# Antibody Fv design against a Loktanella AsnC-family regulator

A glutamate sits at the start of a loop, just past the arginine that ends a helix, so that opposite charges are neighbours on the protein's surface. That protein, the target here, is an AsnC-family transcriptional regulator from Loktanella, and the sequence used may cover only one of its domains.

Target sequence: MTTCVFVQIRCTPGTTYDVADAIALREIHSELYSTSGDFDLLMKAYVPTDRDVGHFINESVAGIKGIERTLTTLTFKAF

Starting Fv: VH: QVQLVQSGAEVKKPGSSVKVSCKASGGTFSSGSRSWVRQAPGQGLEWMGGILYVLDITNYAQKFQGRVTITADESTSTAYMELSSLRSEDTAVYYCARILTDYDSRFGLVWGKGTTVTVSS VL: QSVLTQPPSVSAAPGQKVTISCSGSSSNIGKFGVSWYQQLPGTAPKLLIYDNNKRASGIPDRFSGSKSGTSATLGITGLQTGDEADYYCGTREISDGYIIVFGGGTKLTVL

Computed backbone of the complex, before any changes:
């Protein structure tokens, strides 16, 4: 079983595509988009229910240069 | 565009091991994952495992756990797959593949040309 | 037995249209993008479609992909004899890590 989460990612100016490529190489996302506003990327991911969501996401993006911050949104129900 | 260059064909005896290499070259960004997929004669594609060598993370298909070792040498952009205790049913073409690293490509494999491994007594 | 189910063969005449189905589950196709590969005889697989419906570079628009629920479809219009090949779907699956799974392959014959 998994929990669906959305992760907004703020990138250092000029690094968004490099960050997106690094995320893609980690193979943790189901969807990844560039976005407007206060964040530069939106990632959809599935976290196994026996894992801590915060640790899973942090470990999954650990070491990627250009990530300034992330904001993870848990989901409860899909319509 | 990154190219994957695999080592040459091998003929092996049962019980031995084979180590196949896969070197990435070309393009401006060559780090990332390498997957190993085999195809026995007349059969479909069978994922064996992969490595995300930037993080030194490996995953193996359960069928091959204990017999396969996937490693990488980041300084040469080369991944290796070693399969031990070879049997005749391990006769196959062994492909390496990588995720297409273009920004819009979130899942898609780009394949090497394959390495034929023949296991015969 | 493959994790993703494809018909073992399909056939159609030159110039016609064919579809190839790929049936999976909520743990793979339901969560991840689907890719399609063409394998001409004696060659390595070649990426046709990624992320359900996006064509790889150099792939003509007569190749198309779609996904609905836990199933995906490859469409080929204007069939040519050179399209005679094995076609595979692939995607990720959540296990004790993310793994890659393939369909059993579909042999396309152009009559």
């Amino acid at each position: 079983m998994t929990t669906c989460v959305f992760v907004q990612i703020r990138c250092t100016p000029g690094t968004t595509y490099d960050v997106a490529d690094a995320i893609a190489l980690r193979e943790i996302h189901s969807e990844l988009y560039s976005t407007s506003g206060d964040f530069d990327l939106l990632m959809k991911a599935y976290v196994p229910t026996d894992r801590d969501v915060g640790h899973f996401i942090n470990e999954s993006v650990a070491g990627i240069k250009g990530i300034e911050r992330t904001l993870t949104t848990l989901t409860f129900k899909a319509f | 565009q990154v190219q994957l260059v695999q080592s040459g064909a091998e003929v092996k005896k049962p019980g031995s091991s084979v180590k196949v290499s896969c070197k990435a070259s070309g393009g401006t960004f060559s780090s990332g994952s390498r997957s190993w997929v085999r195809q026995a004669p007349g059969q479909g594609l069978e994922w064996m495992g992969g490595i995300l060598y930037v993080l030194d993370i490996t995953n193996y298909a359960q069928k091959f756990q204990g017999r396969v070792t996937i490693t990488a040498d980041e300084s040469t952009s080369t991944a290796y797959m070693e399969l031990s205790s070879l049997r005749s049913e391990d006769t196959a073409v062994y492909y390496c593949a990588r995720i297409l690293t273009d920004y819009d490509s979130r899942f898609g494999l780009v394949w090497g040309k394959g390495t034929t491994v023949t296991v015969s007594s | 037995q493959s994790v993703l189910t494809q018909p073992p063969s399909v056939s159609a005449a030159p110039g016609q249209k064919v579809t190839i189905s790929c049936s999976g589950s909520s743990s793979n196709i339901g969560k991840f993008g689907v890719s399609w590969y063409q394998q001409l005889p004696g060659t390595a697989p070649k990426l046709l479609i990624y992320d359900n419906n996006k064509r790889a570079s150099g792939i003509p628009d007569r190749f198309s992909g779609s996904k609905s629920g836990t199933s995906a479809t490859l469409g080929i219009t204007g069939l040519q004899t050179g399209d005679e090949a094995d076609y595979y779907c692939g995607t990720r699956e959540i296990s004790d890590g993310y793994i890659i799974v393939f369909g059993g392959g579909t042999k396309l014959t152009v009559l």

Structures and outcomes are computed rather than measured, with each mutation's effect inferred from how a structure prediction model rates the interface. Antibody residues are marked heavy or light and numbered sequentially along each chain; residues with no chain label belong to the target. Each variant is built on the parent, the best design so far, and replaces it only by outperforming it.

## Light K31S

Light K31S underperforms the starting design in silico and is dropped. The mutation replaces a long, positively charged side chain in CDR-L1 with a short, neutral one. Neither design has a reliable placement on the target, so contacts cannot explain the difference.

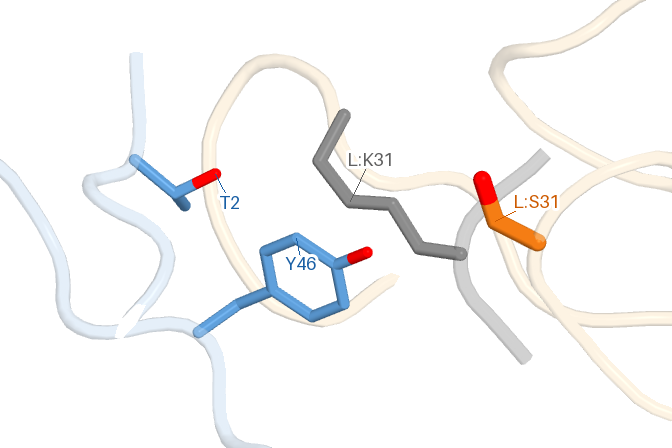
Light K31S is shown with target T2 and Y46, with the old side chain in gray, the new one in orange and target residues in blue. Each close-up shows one of several predicted models, with close polar atoms joined by dashes; the description keeps to bonds found in a majority of the models.

## Light R92K

With light R92K, predicted binding is improved, and this variant becomes the parent. The starting design has no settled position on the target, whereas the new CDR-L3 lysine forms a hydrogen bond to the backbone of E27, the loop glutamate.

Both arginine and lysine are positive, so the gain probably comes from shape. Lysine's compact ammonium group may reach a backbone carbonyl where the broad guanidinium of arginine fits poorly.

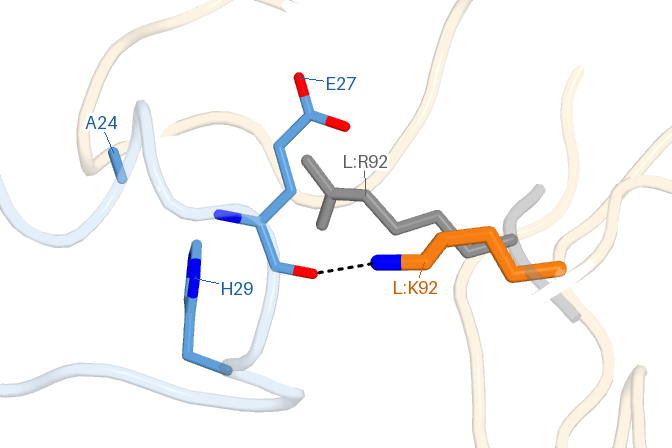
Light R92K is shown with target A24, E27 and H29.

## Heavy V54E and light D96N

The variant carrying heavy V54E and light D96N comes out behind in the prediction, and neither mutation is kept. In CDR-H2, heavy V54 rests against R26, and the glutamate replaces that packing with a salt bridge. Nearby, heavy L52 loses its contact with E27. In CDR-L3, light D96 grazes P48 and T49, while the asparagine makes no consistent contact.

A new salt bridge does not guarantee a better interface. The cost of desolvating the acid and disturbing the packing may outweigh it, although the light-chain mutation could also be responsible.

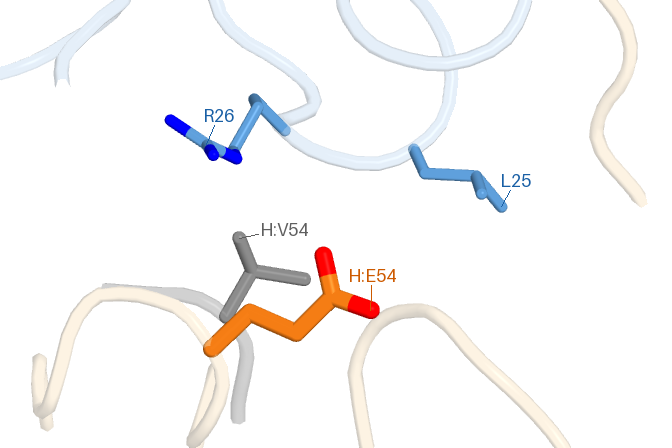
Heavy V54E appears alongside target L25 and R26.

## Heavy R106E

Heavy R106E sharply reduces predicted binding, so the parent stands. The CDR-H3 arginine lies against S30 and E31 on a target strand, and with glutamate in its place the model cannot place the Fv with confidence. A plausible cause is repulsion between the new carboxylate and E31.

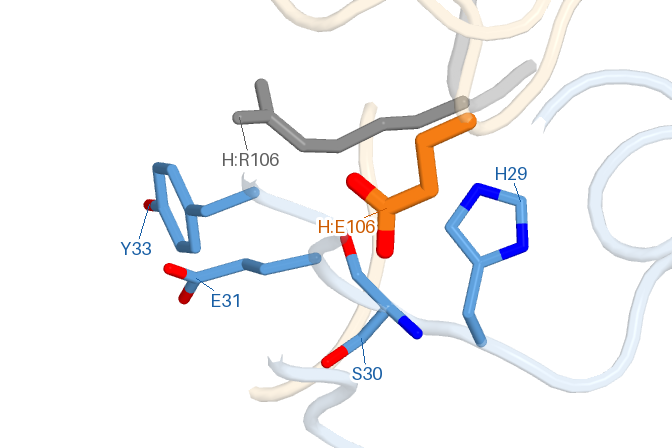
Heavy R106E is drawn with target H29, S30, E31 and Y33.

## Heavy S33T and heavy S105Q

Together, heavy S33T and heavy S105Q fall far behind in the prediction and are discarded. Heavy S33 in CDR-H1 hydrogen-bonds to E27 through both backbone and side chain, while heavy S105 in CDR-H3 only brushes H29. The variant has no dependable binding mode.

Threonine keeps the hydroxyl, but its extra methyl group could spoil the geometry around E27. The longer glutamine could equally crowd the area near H29, and the two effects cannot be separated.

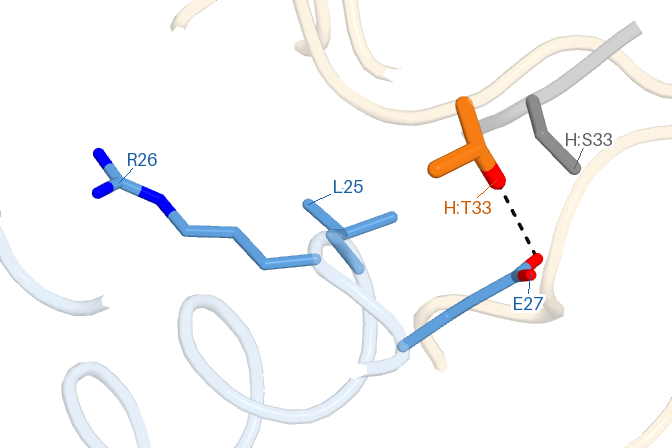
Heavy S33T is shown with target L25, R26 and E27.

## Light I94G

Light I94G underperforms by a wide margin in silico and is not kept. The CDR-L3 isoleucine packs against a patch formed by T2, Y46 and P48, and with glycine the docking becomes uncertain. Glycine removes the nonpolar surface that covers this patch and also makes the loop more flexible. Either could account for the loss.

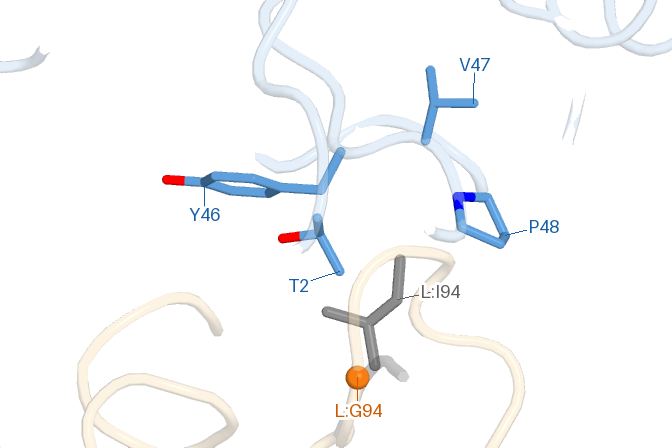
Light I94G is overlaid on the parent's pose, with target T2, Y46, V47 and P48.

## Heavy L52V and heavy T101H

Predicted binding is greatly reduced when heavy L52V is combined with heavy T101H, and the parent is retained. Heavy L52 in CDR-H2 lies against R26 and E27, and heavy T101 in CDR-H3 against L25. No reliable complex emerges once both are changed.

Valine has less reach than leucine and branches closer to the backbone, while histidine is bulkier than threonine. Either mutation may upset the fit at the end of the target helix.

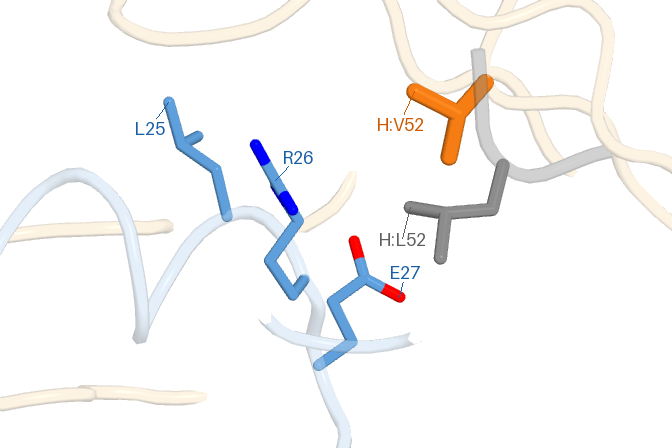
Heavy L52V is superimposed on the parent's pose, with target L25, R26 and E27.

## Light I94V and light S95T

Light I94V with light S95T comes out ahead in the prediction, and both join light R92K in the parent. The valine still packs against T2 and P48, though it gives up the isoleucine's contact with Y46. Where light S95 only skims T2, P48 and T49, the threonine residue hydrogen-bonds with T49, including a backbone-to-backbone bond.

Valine preserves nonpolar contact that glycine cannot offer, and the beta-branched threonine may favor a loop shape suited to backbone pairing. The gain belongs to the pair, since neither is tested alone.

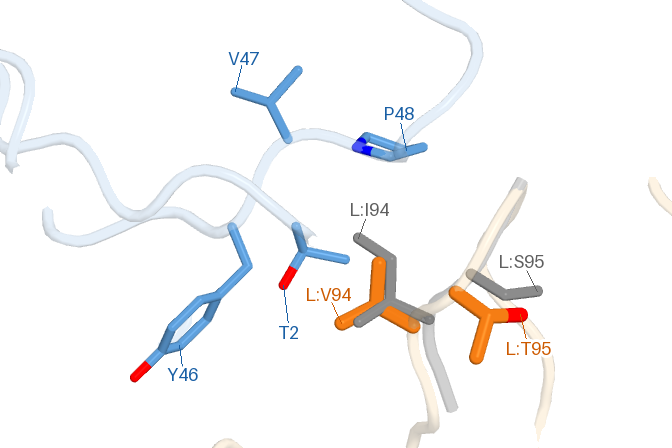
Light I94V and light S95T are shown with target T2, Y46, V47 and P48.

## Heavy Y103L

Heavy Y103L lands far behind the new parent in the prediction and is set aside. This CDR-H3 tyrosine lies against Y17, A20 and D21 and makes a backbone hydrogen bond to D21. With leucine, the Fv no longer settles convincingly on the target.

Hydrophobicity alone appears to be insufficient here. A broad, flat ring probably covers the helix surface around the small A20 better than a branched aliphatic side chain does.

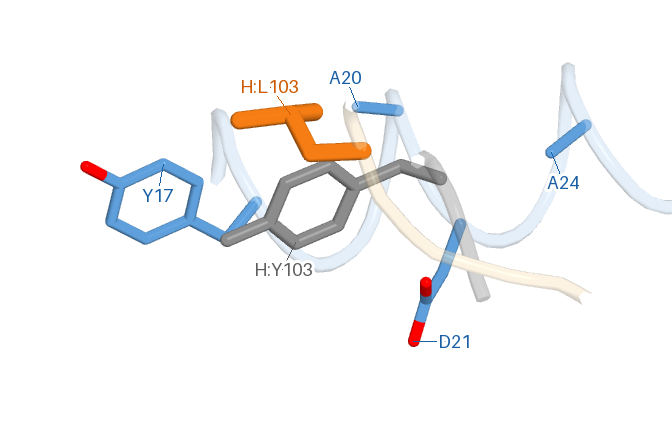
Heavy Y103L appears with target Y17, A20, D21 and A24.

## Heavy L52G and heavy S105T

Pairing heavy L52G with heavy S105T causes a large drop in predicted binding, and neither is carried forward. The parent's heavy L52 packs against R26 and E27, while heavy S105 has only a glancing contact with H29. The variant's position is too uncertain to assign contacts.

Loss of the leucine's packing is a reasonable explanation and agrees with the heavy L52V variant. Both variants carry a second mutation, however, so the leucine's role remains an inference.

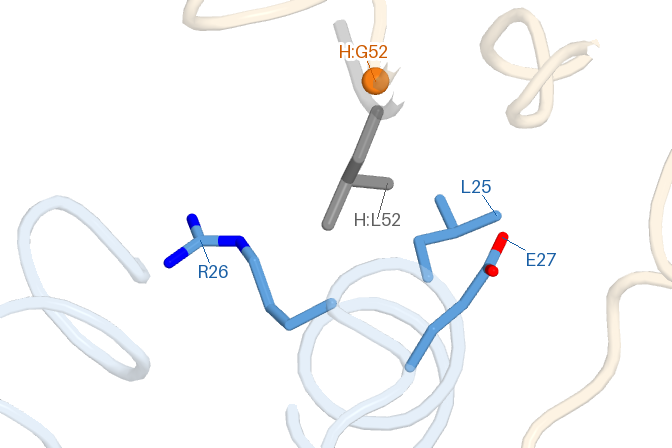
Heavy L52G is overlaid on the parent's pose, with target L25, R26 and E27.

## Light I100L

In silico, light I100L strongly underperforms the parent, which stays in place. Neither isoleucine nor leucine at this CDR-L3 position makes a lasting contact with the target. Even so, packing is lost elsewhere: heavy L52 against E27, heavy Y103 against A20 and heavy R106 against S30.

The effect seems to be indirect. The isoleucine may support neighbouring loops or the pairing of the heavy and light domains, so that moving a methyl branch shifts the binding surface.

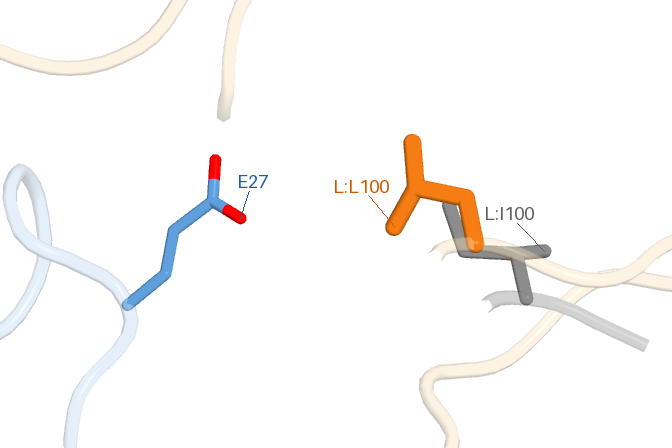
Light I100L is drawn with target E27.

## Heavy L55A and light D96S

Heavy L55A plus light D96S leaves predicted binding much reduced, and the variant is dropped. Heavy L55 in CDR-H2 packs against R26 and S60, whereas light D96 sits at the fringe of P48, T49 and D50. After the mutations there is no well-defined pose.

Alanine is probably too short to fill the leucine's space between those helical residues. A contribution from the lost light-chain charge cannot be excluded.

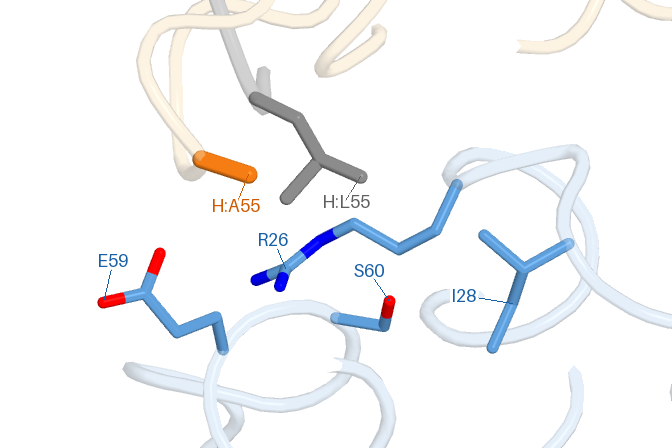
Heavy L55A is shown with target R26, I28, E59 and S60.

## Heavy F29L and heavy D102L

The prediction puts heavy F29L with heavy D102L far behind, leaving the parent unchanged. Both original residues make only marginal contact, heavy F29 in CDR-H1 with L25 and heavy D102 in CDR-H3 with D21 and A24. The variant nevertheless cannot be docked reliably.

Such faint contacts do not explain so large a loss. The phenylalanine may support its own loop, or leucine may be a poor fit at a previously polar position in CDR-H3.

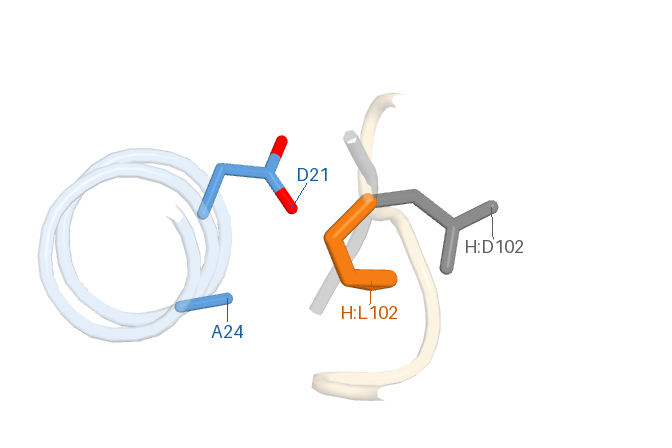
Heavy D102L appears with target D21 and A24.

## Heavy Y103N and light D96V

Heavy Y103N and light D96V together underperform severely in silico and are discarded. The mutations remove the ring that lies on Y17, A20 and D21, along with the aspartate bordering P48, T49 and D50. The model finds no trustworthy arrangement for the result.

As with heavy Y103L, the outcome suggests that a smaller, nonaromatic side chain cannot stand in for the tyrosine. Light D96V may add to the loss.

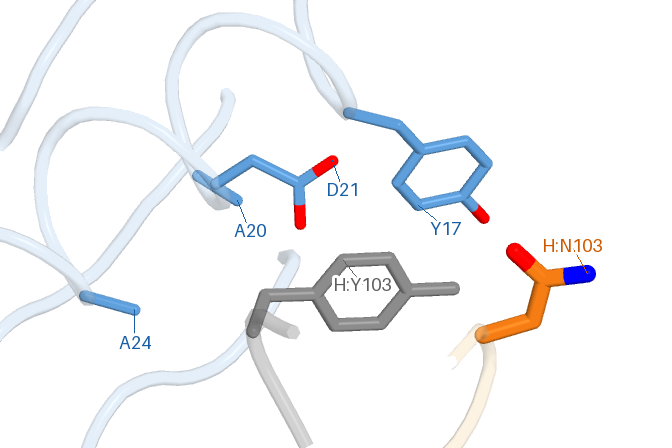
Heavy Y103N is superimposed on the parent's pose, with target Y17, A20, D21 and A24.

## Heavy D102S and heavy R106P

The combination of heavy D102S and heavy R106P outperforms the parent in silico, and both are kept. In place of the aspartate's faint contacts with D21 and A24, heavy S102 makes a backbone hydrogen bond to H29. Heavy P106 packs against H29 and S30, where the arginine meets S30 and E31.

The surrounding contacts adjust as well. Heavy T101 and heavy Y103 gain packing against A24, and heavy Y103 gains a hydrogen bond to D21, while light F32 loses its contact with S30.

Serine removes a negative charge near D21, and proline may stiffen CDR-H3 in a suitable shape, but neither can be credited alone. A positive charge at heavy position 106 appears dispensable in this setting, so heavy R106E more likely suffers from the acid it introduces.

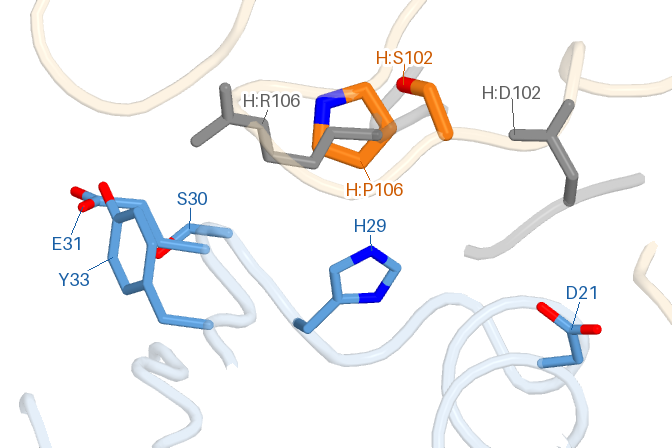
Heavy R106P and heavy D102S are shown with target D21, H29, S30, E31 and Y33.

## Combined mutations

The best design carries light R92K, light I94V, light S95T, heavy D102S and heavy R106P. It comes out far ahead of the start in the prediction, although confidence in its modelled interface is only moderate.

Final Fv: VH: QVQLVQSGAEVKKPGSSVKVSCKASGGTFSSGSRSWVRQAPGQGLEWMGGILYVLDITNYAQKFQGRVTITADESTSTAYMELSSLRSEDTAVYYCARILTSYDSPFGLVWGKGTTVTVSS VL: QSVLTQPPSVSAAPGQKVTISCSGSSSNIGKFGVSWYQQLPGTAPKLLIYDNNKRASGIPDRFSGSKSGTSATLGITGLQTGDEADYYCGTKEVTDGYIIVFGGGTKLTVL

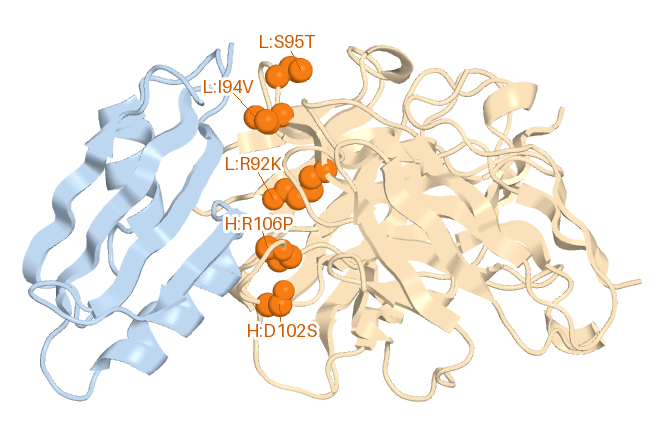
The whole final complex is shown with the target in pale blue, the Fv in pale orange and the side chains that differ from the start as orange spheres.

## What this target wants from a binder

Around R26 and E27, the predictions favor compact hydrogen-bonding groups bordered by aliphatic side chains. Heavy S33 bonds to E27, light K92 reaches its backbone and heavy I99 packs against it. Heavy L52 and heavy V54 cover R26, with heavy L55 against S60.

In CDR-H3, they favor tyrosine at heavy position 103, which packs against A20, A24 and L32, hydrogen-bonds to D21 and pairs with the L32 backbone. Compact neighbours complete the fit: heavy T101 against A24 and L25, heavy S102 and heavy P106 at H29, and heavy S105 paired with the S30 backbone.

On the light-chain side, the favored arrangement has a branched nonpolar residue, light V94, over T2 and P48, and light T95 pairing with the T49 backbone. Light K31, light F32 and light Y98 add contacts around Y46.

The predictions argue against an acid at heavy position 106, glycine at light position 94 and loss of the ring at heavy position 103. Less certainly, since the mutations come in pairs, they disfavor shortening the CDR-H2 leucines or trading packing on R26 for a salt bridge. They also favor keeping light I100, where even a conservative mutation away from the contact surface greatly reduces predicted binding.